Mutational analysis of a nanobody designed against a DUF2283 domain-containing protein

The target is a DUF2283 domain-containing protein from the DPANN group, with this sequence: MAIKIHYDEEDDVFTIYDDEHKPSETVEFSEFLNIDIDKNKGIVGLEIFYASEFFSALNKVITKTLLESINKVSVECKNYRNNWFMVLVFENNGEEIRVQLPPLRKSEYTSPLIASCE

The starting nanobody, numbered sequentially along its chain, is: QVQLQESGGGLVQAGGSLRLSCAASGSIFRIKAAGWYRQAPGKEREFVAGINIVGLTNYADSVKGRFTISRDNAKNTVYLQMNSLKPEDTAVYYCAVSDSYIPFRELYLPSNYDYWGQGTQVTVSS

Co-folded model of the target and the binder:
Amino acid sequence: MAIKIHYDEEDDVFTIYDDEHKPSETVEFSEFLNIDIDKNKGIVGLEIFYASEFFSALNKVITKTLLESINKVSVECKNYRNNWFMVLVFENNGEEIRVQLPPLRKSEYTSPLIASCE
Amino acid sequence: QVQLQESGGGLVQAGGSLRLSCAASGSIFRIKAAGWYRQAPGKEREFVAGINIVGLTNYADSVKGRFTISRDNAKNTVYLQMNSLKPEDTAVYYCAVSDSYIPFRELYLPSNYDYWGQGTQVTVSS
């Protein structure tokens, strides 16, 4: 699995995507988050708008400056009750900075393809 | 000012292939998203294919599996590979580009593209 990231500093958009799988549709989860889906494989990408505001609200350590410097993010998945919780793991200077994304209902989403679920 | 140079159109027999190119000039302009549109005589302009900066692509249903949009960042150029051409693909093809991020689901929206080519004719004979 080849997870790629891109931060558009000018438009403040952070994208996480699977290079090997193309989306066929998008769910507009909120004004901050589009979920890109391959209908057969599951979640293959995330498009995060107003990204500096979005991330700092979830973990204040994540600033625009940090987003500009990040080259690698991994995606983990927690399986809890009726939800998937995707956790983004930013690697910065040998330290991990973790941010949990809003929950995804299992009735609406399969196990996210871009994540290592437990 | 952004200048778009479209090329690659022409006459081809059904079942054939063509490759359209759209090159943007202007040393400071960078293509973040591009789309191909087409307009046949007497019809409205329709979306064909789009690609954004991260390589997410969207296609009109009528061309899926036959057409491939791609980009070459070093040349600031976008391509449309058209295979298995049909007479109903006959149209003027327009390149459209933006220097702003366009989400995957909005690649089909013409209002997202600020710069448009003059068009290149594609004619597919039966």
């Amino acid at each position: 699995m080849a997870i790629k990231i891109h931060y558009d500093e000018e438009d403040d958009v952070f994208t996480i995507y699977d290079d090997e799988h193309k989306p066929s549709e998008t769910v507009e989860f909120s004004e901050f988050l589009n979920i890109d889906i391959d209908k057969n494989k599951g979640i293959v990408g995330l498009e995060i708008f107003y990204a500096s505001e979005f991330f700092s609200a979830l973990n204040k350590v994540i600033t625009k400056t940090l987003l500009e410097s990040i080259n690698k993010v991994s995606v983990e998945c927690k399986n809890y009750r009726n939800n998937w919780f995707m956790v983004l793991v930013f690697e910065n200077n040998g330290e991990e900075i973790r941010v949990q994304l809003p929950p995804l209902r299992k009735s609406e989403y399969t196990s996210p393809l871009i994540a290592s679920c437990e | 000012q952004v200048q778009l140079q479209e090329s690659g159109g022409g006459l081809v027999q059904a079942g054939g292939s063509l490759r359209l190119s759209c090159a943007a000039s202007g040393s400071i302009f960078r293509i973040k998203a591009a789309g191909w549109y087409r307009q046949a005589p007497g019809k409205e302009r329709e979306f064909v294919a789009g690609i954004n900066i991260v390589g997410l692509t969207n296609y009109a249903d009528s061309v899926k599996g036959r057409f491939t949009i791609s980009r070459d960042n070093a040349k600031n150029t976008v391509y449309l590979q058209m295979n298995s051409l049909k007479p109903e693909d006959t149209a003027v093809y327009y390149c459209a580009v933006s220097d702003s991020y366009i989400p995957f689901r909005e690649l089909y929206l013409p209002s997202n593209y600020d710069y448009w080519g003059q068009g290149t004719q594609v004619t597919v004979s039966s």

Nothing here is measured in the laboratory: every structure and every effect on binding is a computed prediction.

(1) The first design changes V to L at position 54 in CDR2 and R to I at position 105 in CDR3. In silico it greatly underperforms the parent, meaning the best design so far. The parent's V54 rests on target H6, T15 and Y17, while its R105 lies against target T26 and forms a salt bridge with E28. The mutant has no reliable placement. Leucine may crowd its site and isoleucine cannot pair with an acid, but the two effects are not separable.

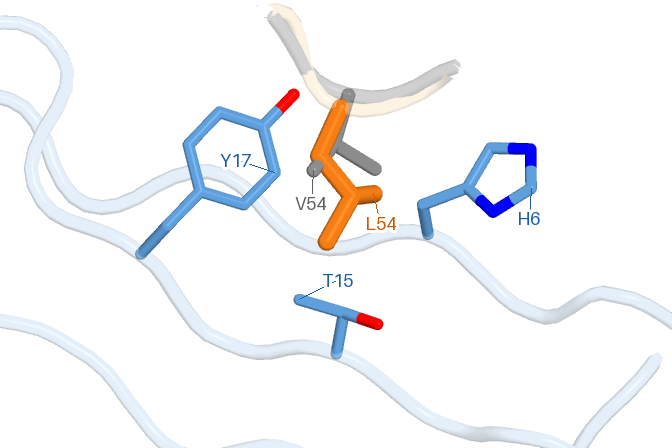
V to L at position 54, overlaid on the parent's pose near target H6, T15 and Y17, with the old side chain gray, the new one orange and target residues blue. Here and below, any dashes link polar atoms that lie close in one sampled model; the text counts only contacts that most of the models share.

(2) Changing S to D at position 100 in CDR3 also underperforms by a wide margin in silico. The serine only grazes target D11, yet with aspartate no convincing complex emerges. A plausible cause is repulsion, since the mutation puts a negative charge near the target's acidic loop of E9, E10 and D11.

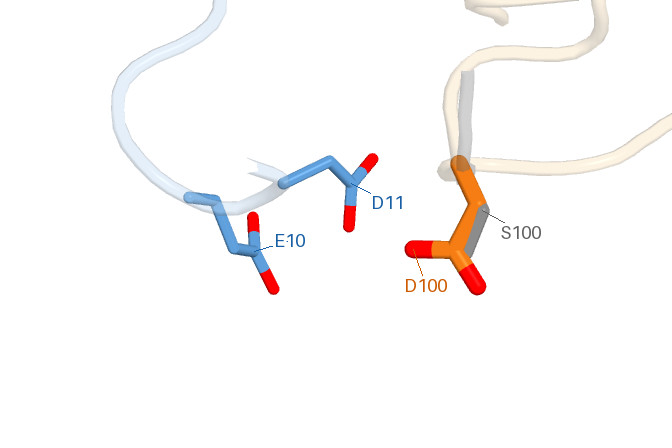
S to D at position 100, overlaid on the parent's pose beside target E10 and D11.

(3) With G to D at position 55 in CDR2 and D to E at position 99 in CDR3, the design outperforms the parent in silico. Position 55 has no lasting contact with the target before or after, and the longer E99 merely brushes target D11, so the contacts do not explain the gain. Both mutations are carried forward, and neither can be credited alone.

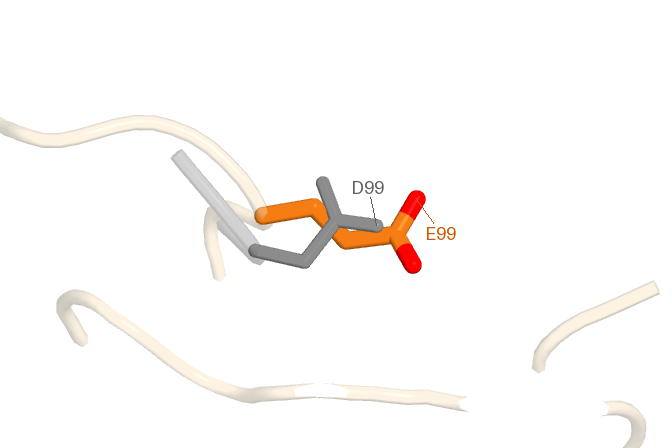
D to E at position 99, with no target residue near enough to be drawn.

(4) Combining L to S at position 56 in CDR2 with F to V at position 104 in CDR3 yields a design that underperforms heavily in silico. In the parent, both side chains lean on target P23, and F104 also covers S24 and makes a backbone hydrogen bond to target E47. No dependable pose remains, perhaps because shrinking both removes too much nonpolar cover from the proline.

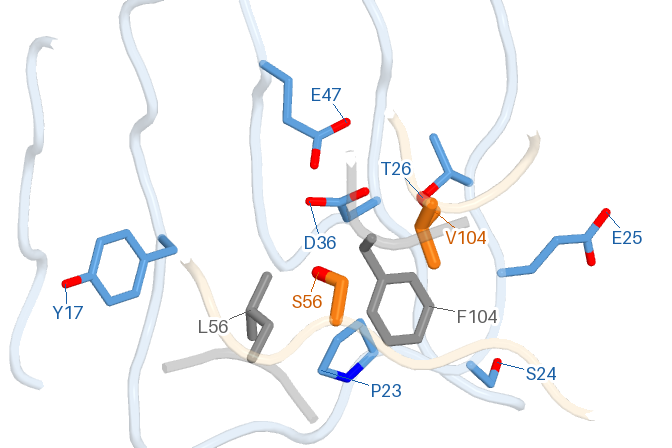
F to V at position 104 and L to S at position 56, among target Y17, P23, S24 and E47.

(5) The single mutation V to A at position 54 outperforms the parent in silico and is retained. Valine sits against target H6 and Y17, whereas alanine touches H6 and T15 and makes a backbone hydrogen bond to Y17. Elsewhere, binder R30 gains a salt bridge with target E9, binder K32 settles against E10, and binder L56 trades P23 for E47. The smaller side chain probably lets CDR2 seat more closely on the target's strands.

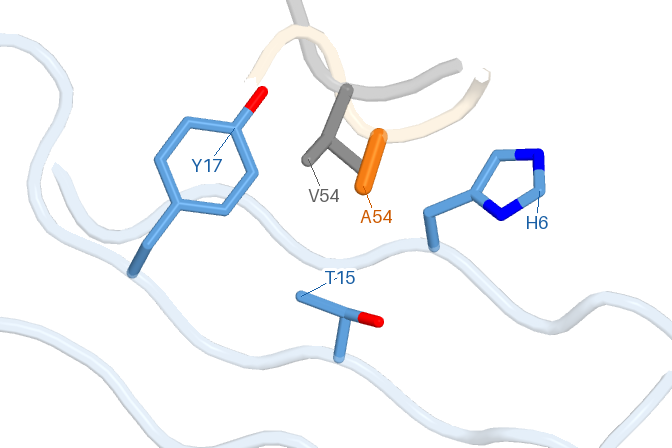
V to A at position 54, with target H6, T15 and Y17.

(6) A design with R to L at position 105 underperforms in silico. Leucine still lies against target T26 and also touches E28, but the arginine's salt bridge to E28 is gone. Since the packing survives, the missing charge pair is the likely cost.

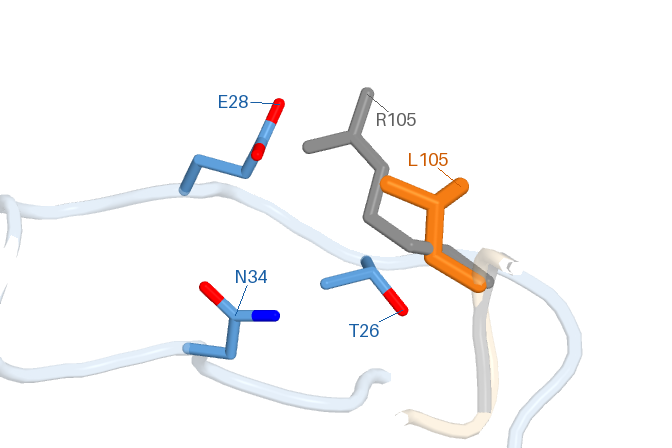
R to L at position 105, with target T26, E28 and N34.

(7) Two CDR3 mutations, Y to R at position 101 and F to N at position 104, produce a design that severely underperforms in silico. The parent's Y101 nestles against target D11, V13 and F49, with a backbone hydrogen bond to D11 and another hydrogen bond to E47. The mutant cannot be positioned reliably. Both aromatic rings are exchanged for polar groups, which presumably fit the nonpolar patches beneath them less well.

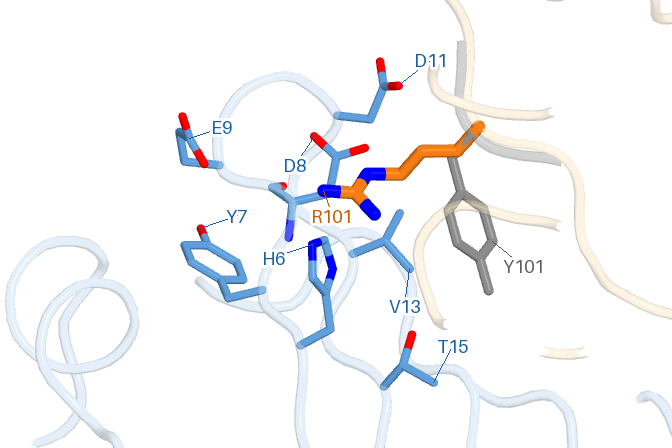
Y to R at position 101, overlaid on the parent's pose near target D8, D11, V13 and T15.

(8) Changing I to L at position 53 in CDR2 and P to K at position 103 in CDR3 leaves the design underperforming by a long way in silico. L53 keeps the contact with target H6 and adds D8, and K103 lies on target F49 as the proline does. However, binder K32 no longer packs against E10, and binder L56 moves from E47 back to P23. These shifts hardly account for so large a drop, and losing proline's restraint on the loop may contribute.

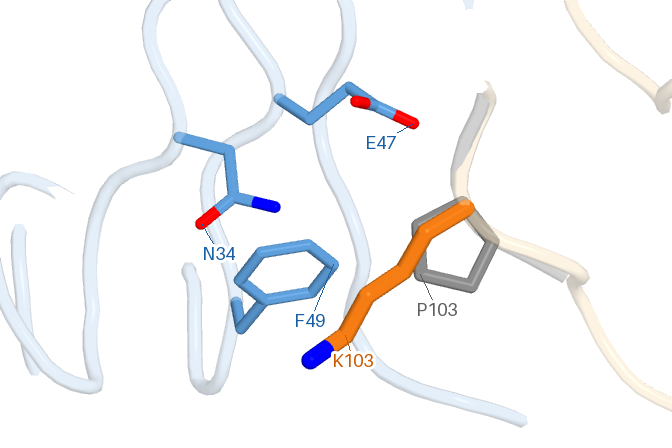
P to K at position 103, with target N34, E47 and F49.

(9) The next design carries L to F at position 56 and F to V at position 104, and it underperforms sharply in silico. The parent's L56 now rests on target Y17 and E47, with F104 on P23 and S24, but the mutant finds no credible arrangement. Valine at 104 fares badly alongside both a smaller and a larger residue at 56, which casts suspicion on it without isolating it.

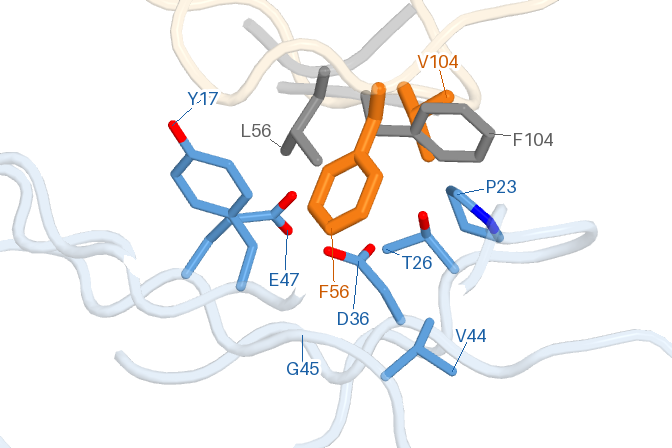
L to F at position 56 and F to V at position 104, with target Y17, P23, D36 and E47.

(10) When K to R at position 32 in CDR1 accompanies F to N at position 104, the design underperforms greatly in silico. R32 preserves the lysine's salt bridges to target D8, E10 and D11. N104 keeps the backbone hydrogen bond to target E47 and adds a hydrogen bond to D36, but gives up the packing on P23 and S24. Binder R30 also loses E9, and binder Y101 leaves F49 while gaining D8. The new polar contact appears not to repay these losses.

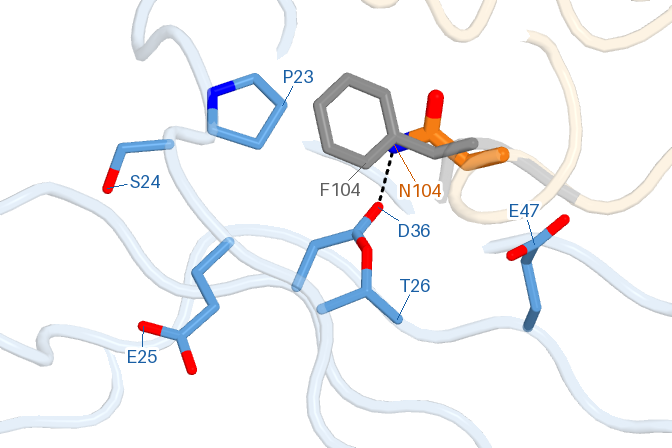
F to N at position 104, with target P23, S24, D36 and E47.

(11) Pairing T to I at position 57 in CDR2 with Y to S at position 101 underperforms the parent in silico. Position 57 loses only a glancing contact with target K22. S101 keeps the backbone hydrogen bond to target D11 and finds a hydrogen bond to D8, but no longer reaches V13, F49 or E47. Binder R30 loses E9, and binder K32 its packing on E10. The missing ring seems the likelier cause.

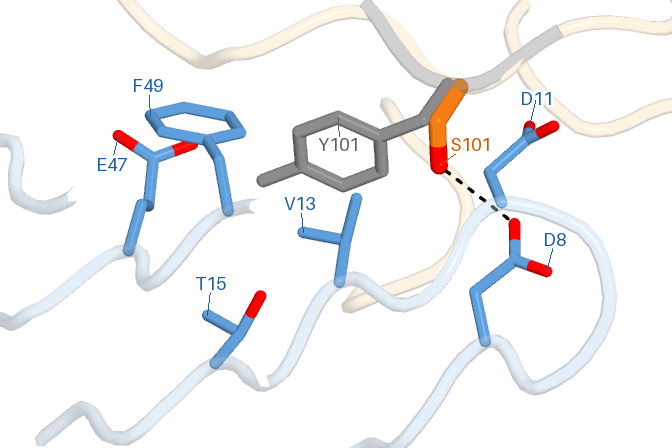
Y to S at position 101, with target D8, D11, V13, E47 and F49.

(12) In silico, a design with S to T at position 100 and F to W at position 104 underperforms. Threonine skims target D11 just as serine does. Tryptophan retains P23, S24 and the backbone hydrogen bond to E47, and extends onto target E25. With none of these contacts lost, the reason for the decline is unclear.

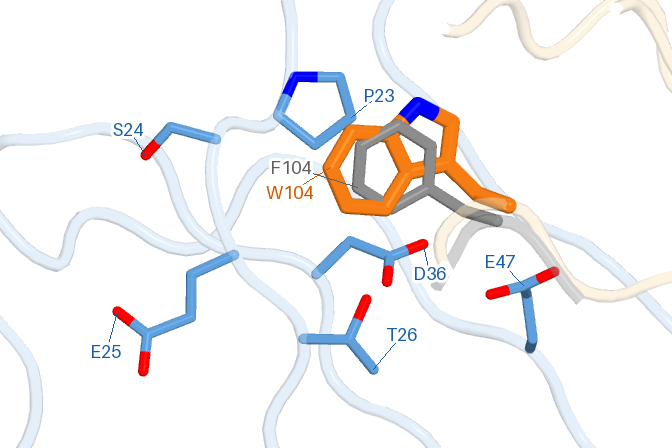
F to W at position 104, with target P23, S24, E25 and E47.

(13) Mutating I to F at position 53 together with Y to K at position 101 gives a design that underperforms drastically in silico. The parent holds I53 on target H6 and Y101 against V13 and F49, while the mutant has no trustworthy binding mode. Lysine might seem suited to nearby target D11 and E47, but its flexible chain lacks tyrosine's flat packing surface.

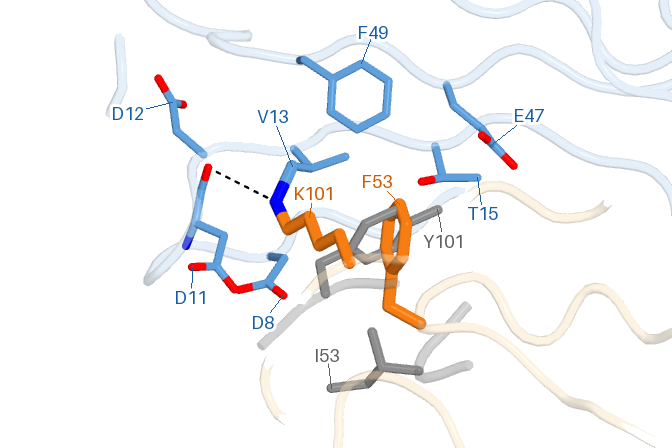
Y to K at position 101 and I to F at position 53, with target D8, D11, V13 and F49.

(14) On its own, I to F at position 53 performs on a par with the parent in silico, and it is not adopted. Phenylalanine stays on target H6, adds a backbone hydrogen bond to it and reaches D8, without a clear benefit. This tolerance points to K101, alone or in combination, as the problem in the previous design.

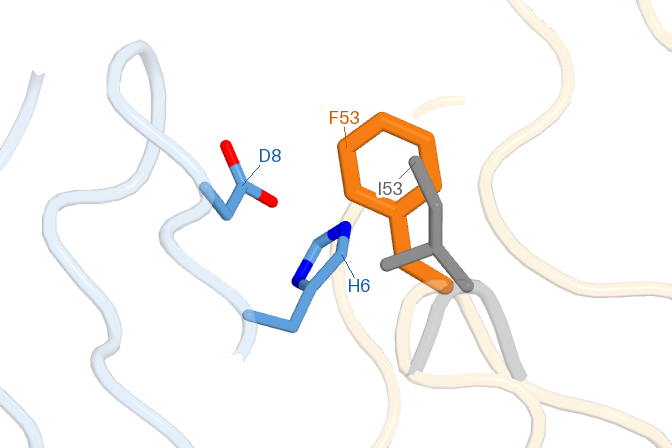
I to F at position 53, with target H6 and D8.

(15) The lone mutation P to R at position 103 underperforms by a large margin in silico. Proline sits against the ring of target F49, whereas the arginine design has no well-defined pose. Together with the lysine design, this suggests that a compact, rigid residue suits the position better than a long cation, despite the target's nearby acids.

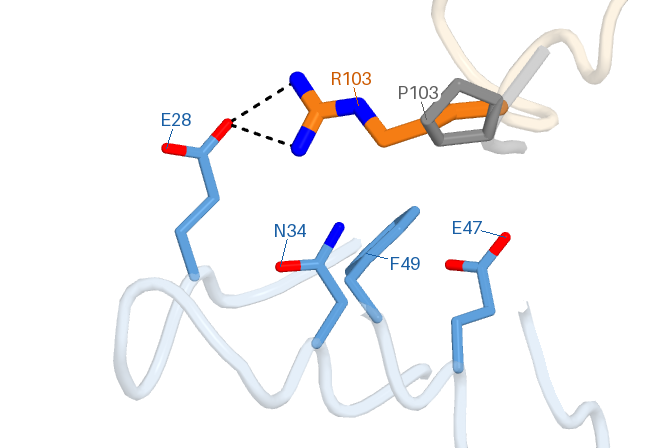
P to R at position 103, with target E28, N34, E47 and F49.

(16) With Y to N at position 101 and F to Y at position 104, the design again underperforms severely in silico and cannot be placed with confidence. Asparagine lacks the ring that covers target V13 and F49, while tyrosine adds a hydroxyl to the ring lying on target P23 and S24. Either could interfere, although the change at 101 is chemically the greater.

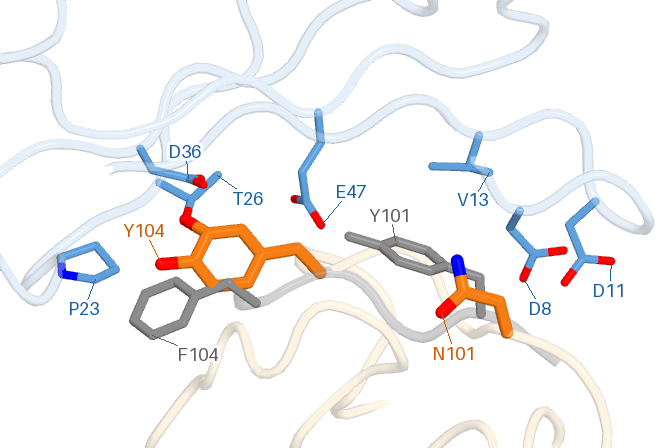
F to Y at position 104 and Y to N at position 101, with target D11, V13, P23 and E47.

(17) Restoring valine through A to V at position 54, along with F to G at position 104, greatly underperforms in silico. No reliable complex is predicted. Valine undoes the favorable alanine mutation beside target H6, T15 and Y17, but it is compatible with a defined pose in earlier parents. Removing the side chain that covers target P23 and S24 therefore probably adds substantial harm.

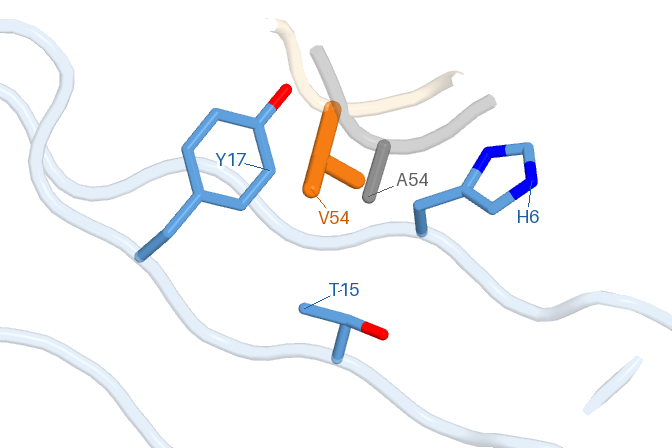
A to V at position 54, with target H6, T15 and Y17.

(18) Introduced alone, Y to R at position 101 underperforms the parent by a wide margin in silico. The tyrosine's contacts with target D11, V13, F49 and E47 give way to an uncertain pose. This mutation is thus sufficient for a large predicted loss, and positive charge apparently cannot replace the ring.

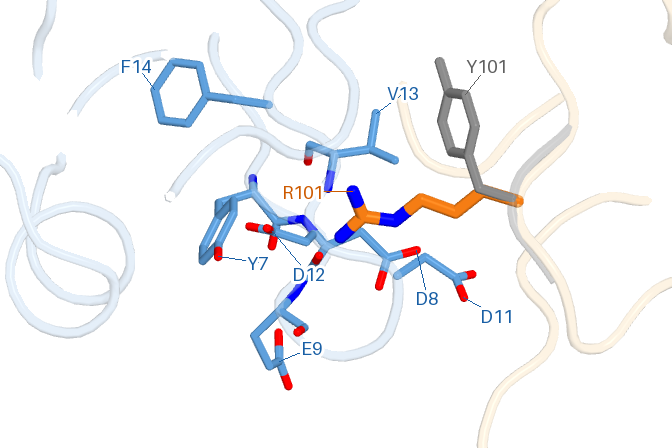
Y to R at position 101, overlaid on the parent's pose near target D8, D11 and V13.

The best design overall is the fifth, which carries V to A at position 54, G to D at position 55 and D to E at position 99. It far outperforms the starting nanobody in silico, although its predicted interface is only moderately confident.

Its sequence is: QVQLQESGGGLVQAGGSLRLSCAASGSIFRIKAAGWYRQAPGKEREFVAGINIADLTNYADSVKGRFTISRDNAKNTVYLQMNSLKPEDTAVYYCAVSESYIPFRELYLPSNYDYWGQGTQVTVSS

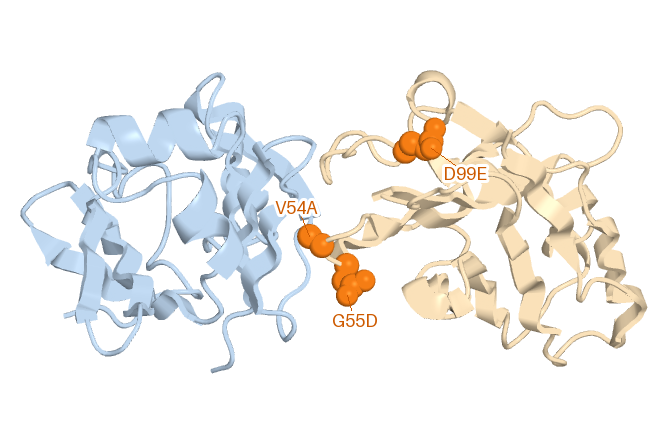
The final complex, with the target pale blue, the binder pale orange and side chains that differ from the start as orange spheres.

For this target, the predictions favor a binder that combines ring packing with well-placed positive charges. In CDR3, they favor tyrosine at 101 against target V13, F49 and E47, proline at 103 on F49, and phenylalanine at 104 over P23 and S24, although position 104 is never varied alone. Binder R30 and K32 meet the target's acidic stretch from D8 to D11, and binder R105 pairs with target E28. In CDR2, a small residue is preferred at 54 beside target H6, T15 and Y17. Position 53 accepts isoleucine or phenylalanine on H6, and binder L56 packs against target Y17 and E47.

The predictions disfavor an acid at 100, a long basic side chain at 101 or 103, and loss of the charge at 105. Every design that gives up the ring at 101 or 104 also does worse. Acidic as this surface is, positive charge is favored where it forms a specific salt bridge, and disfavored where it displaces the residues packed against V13 and F49.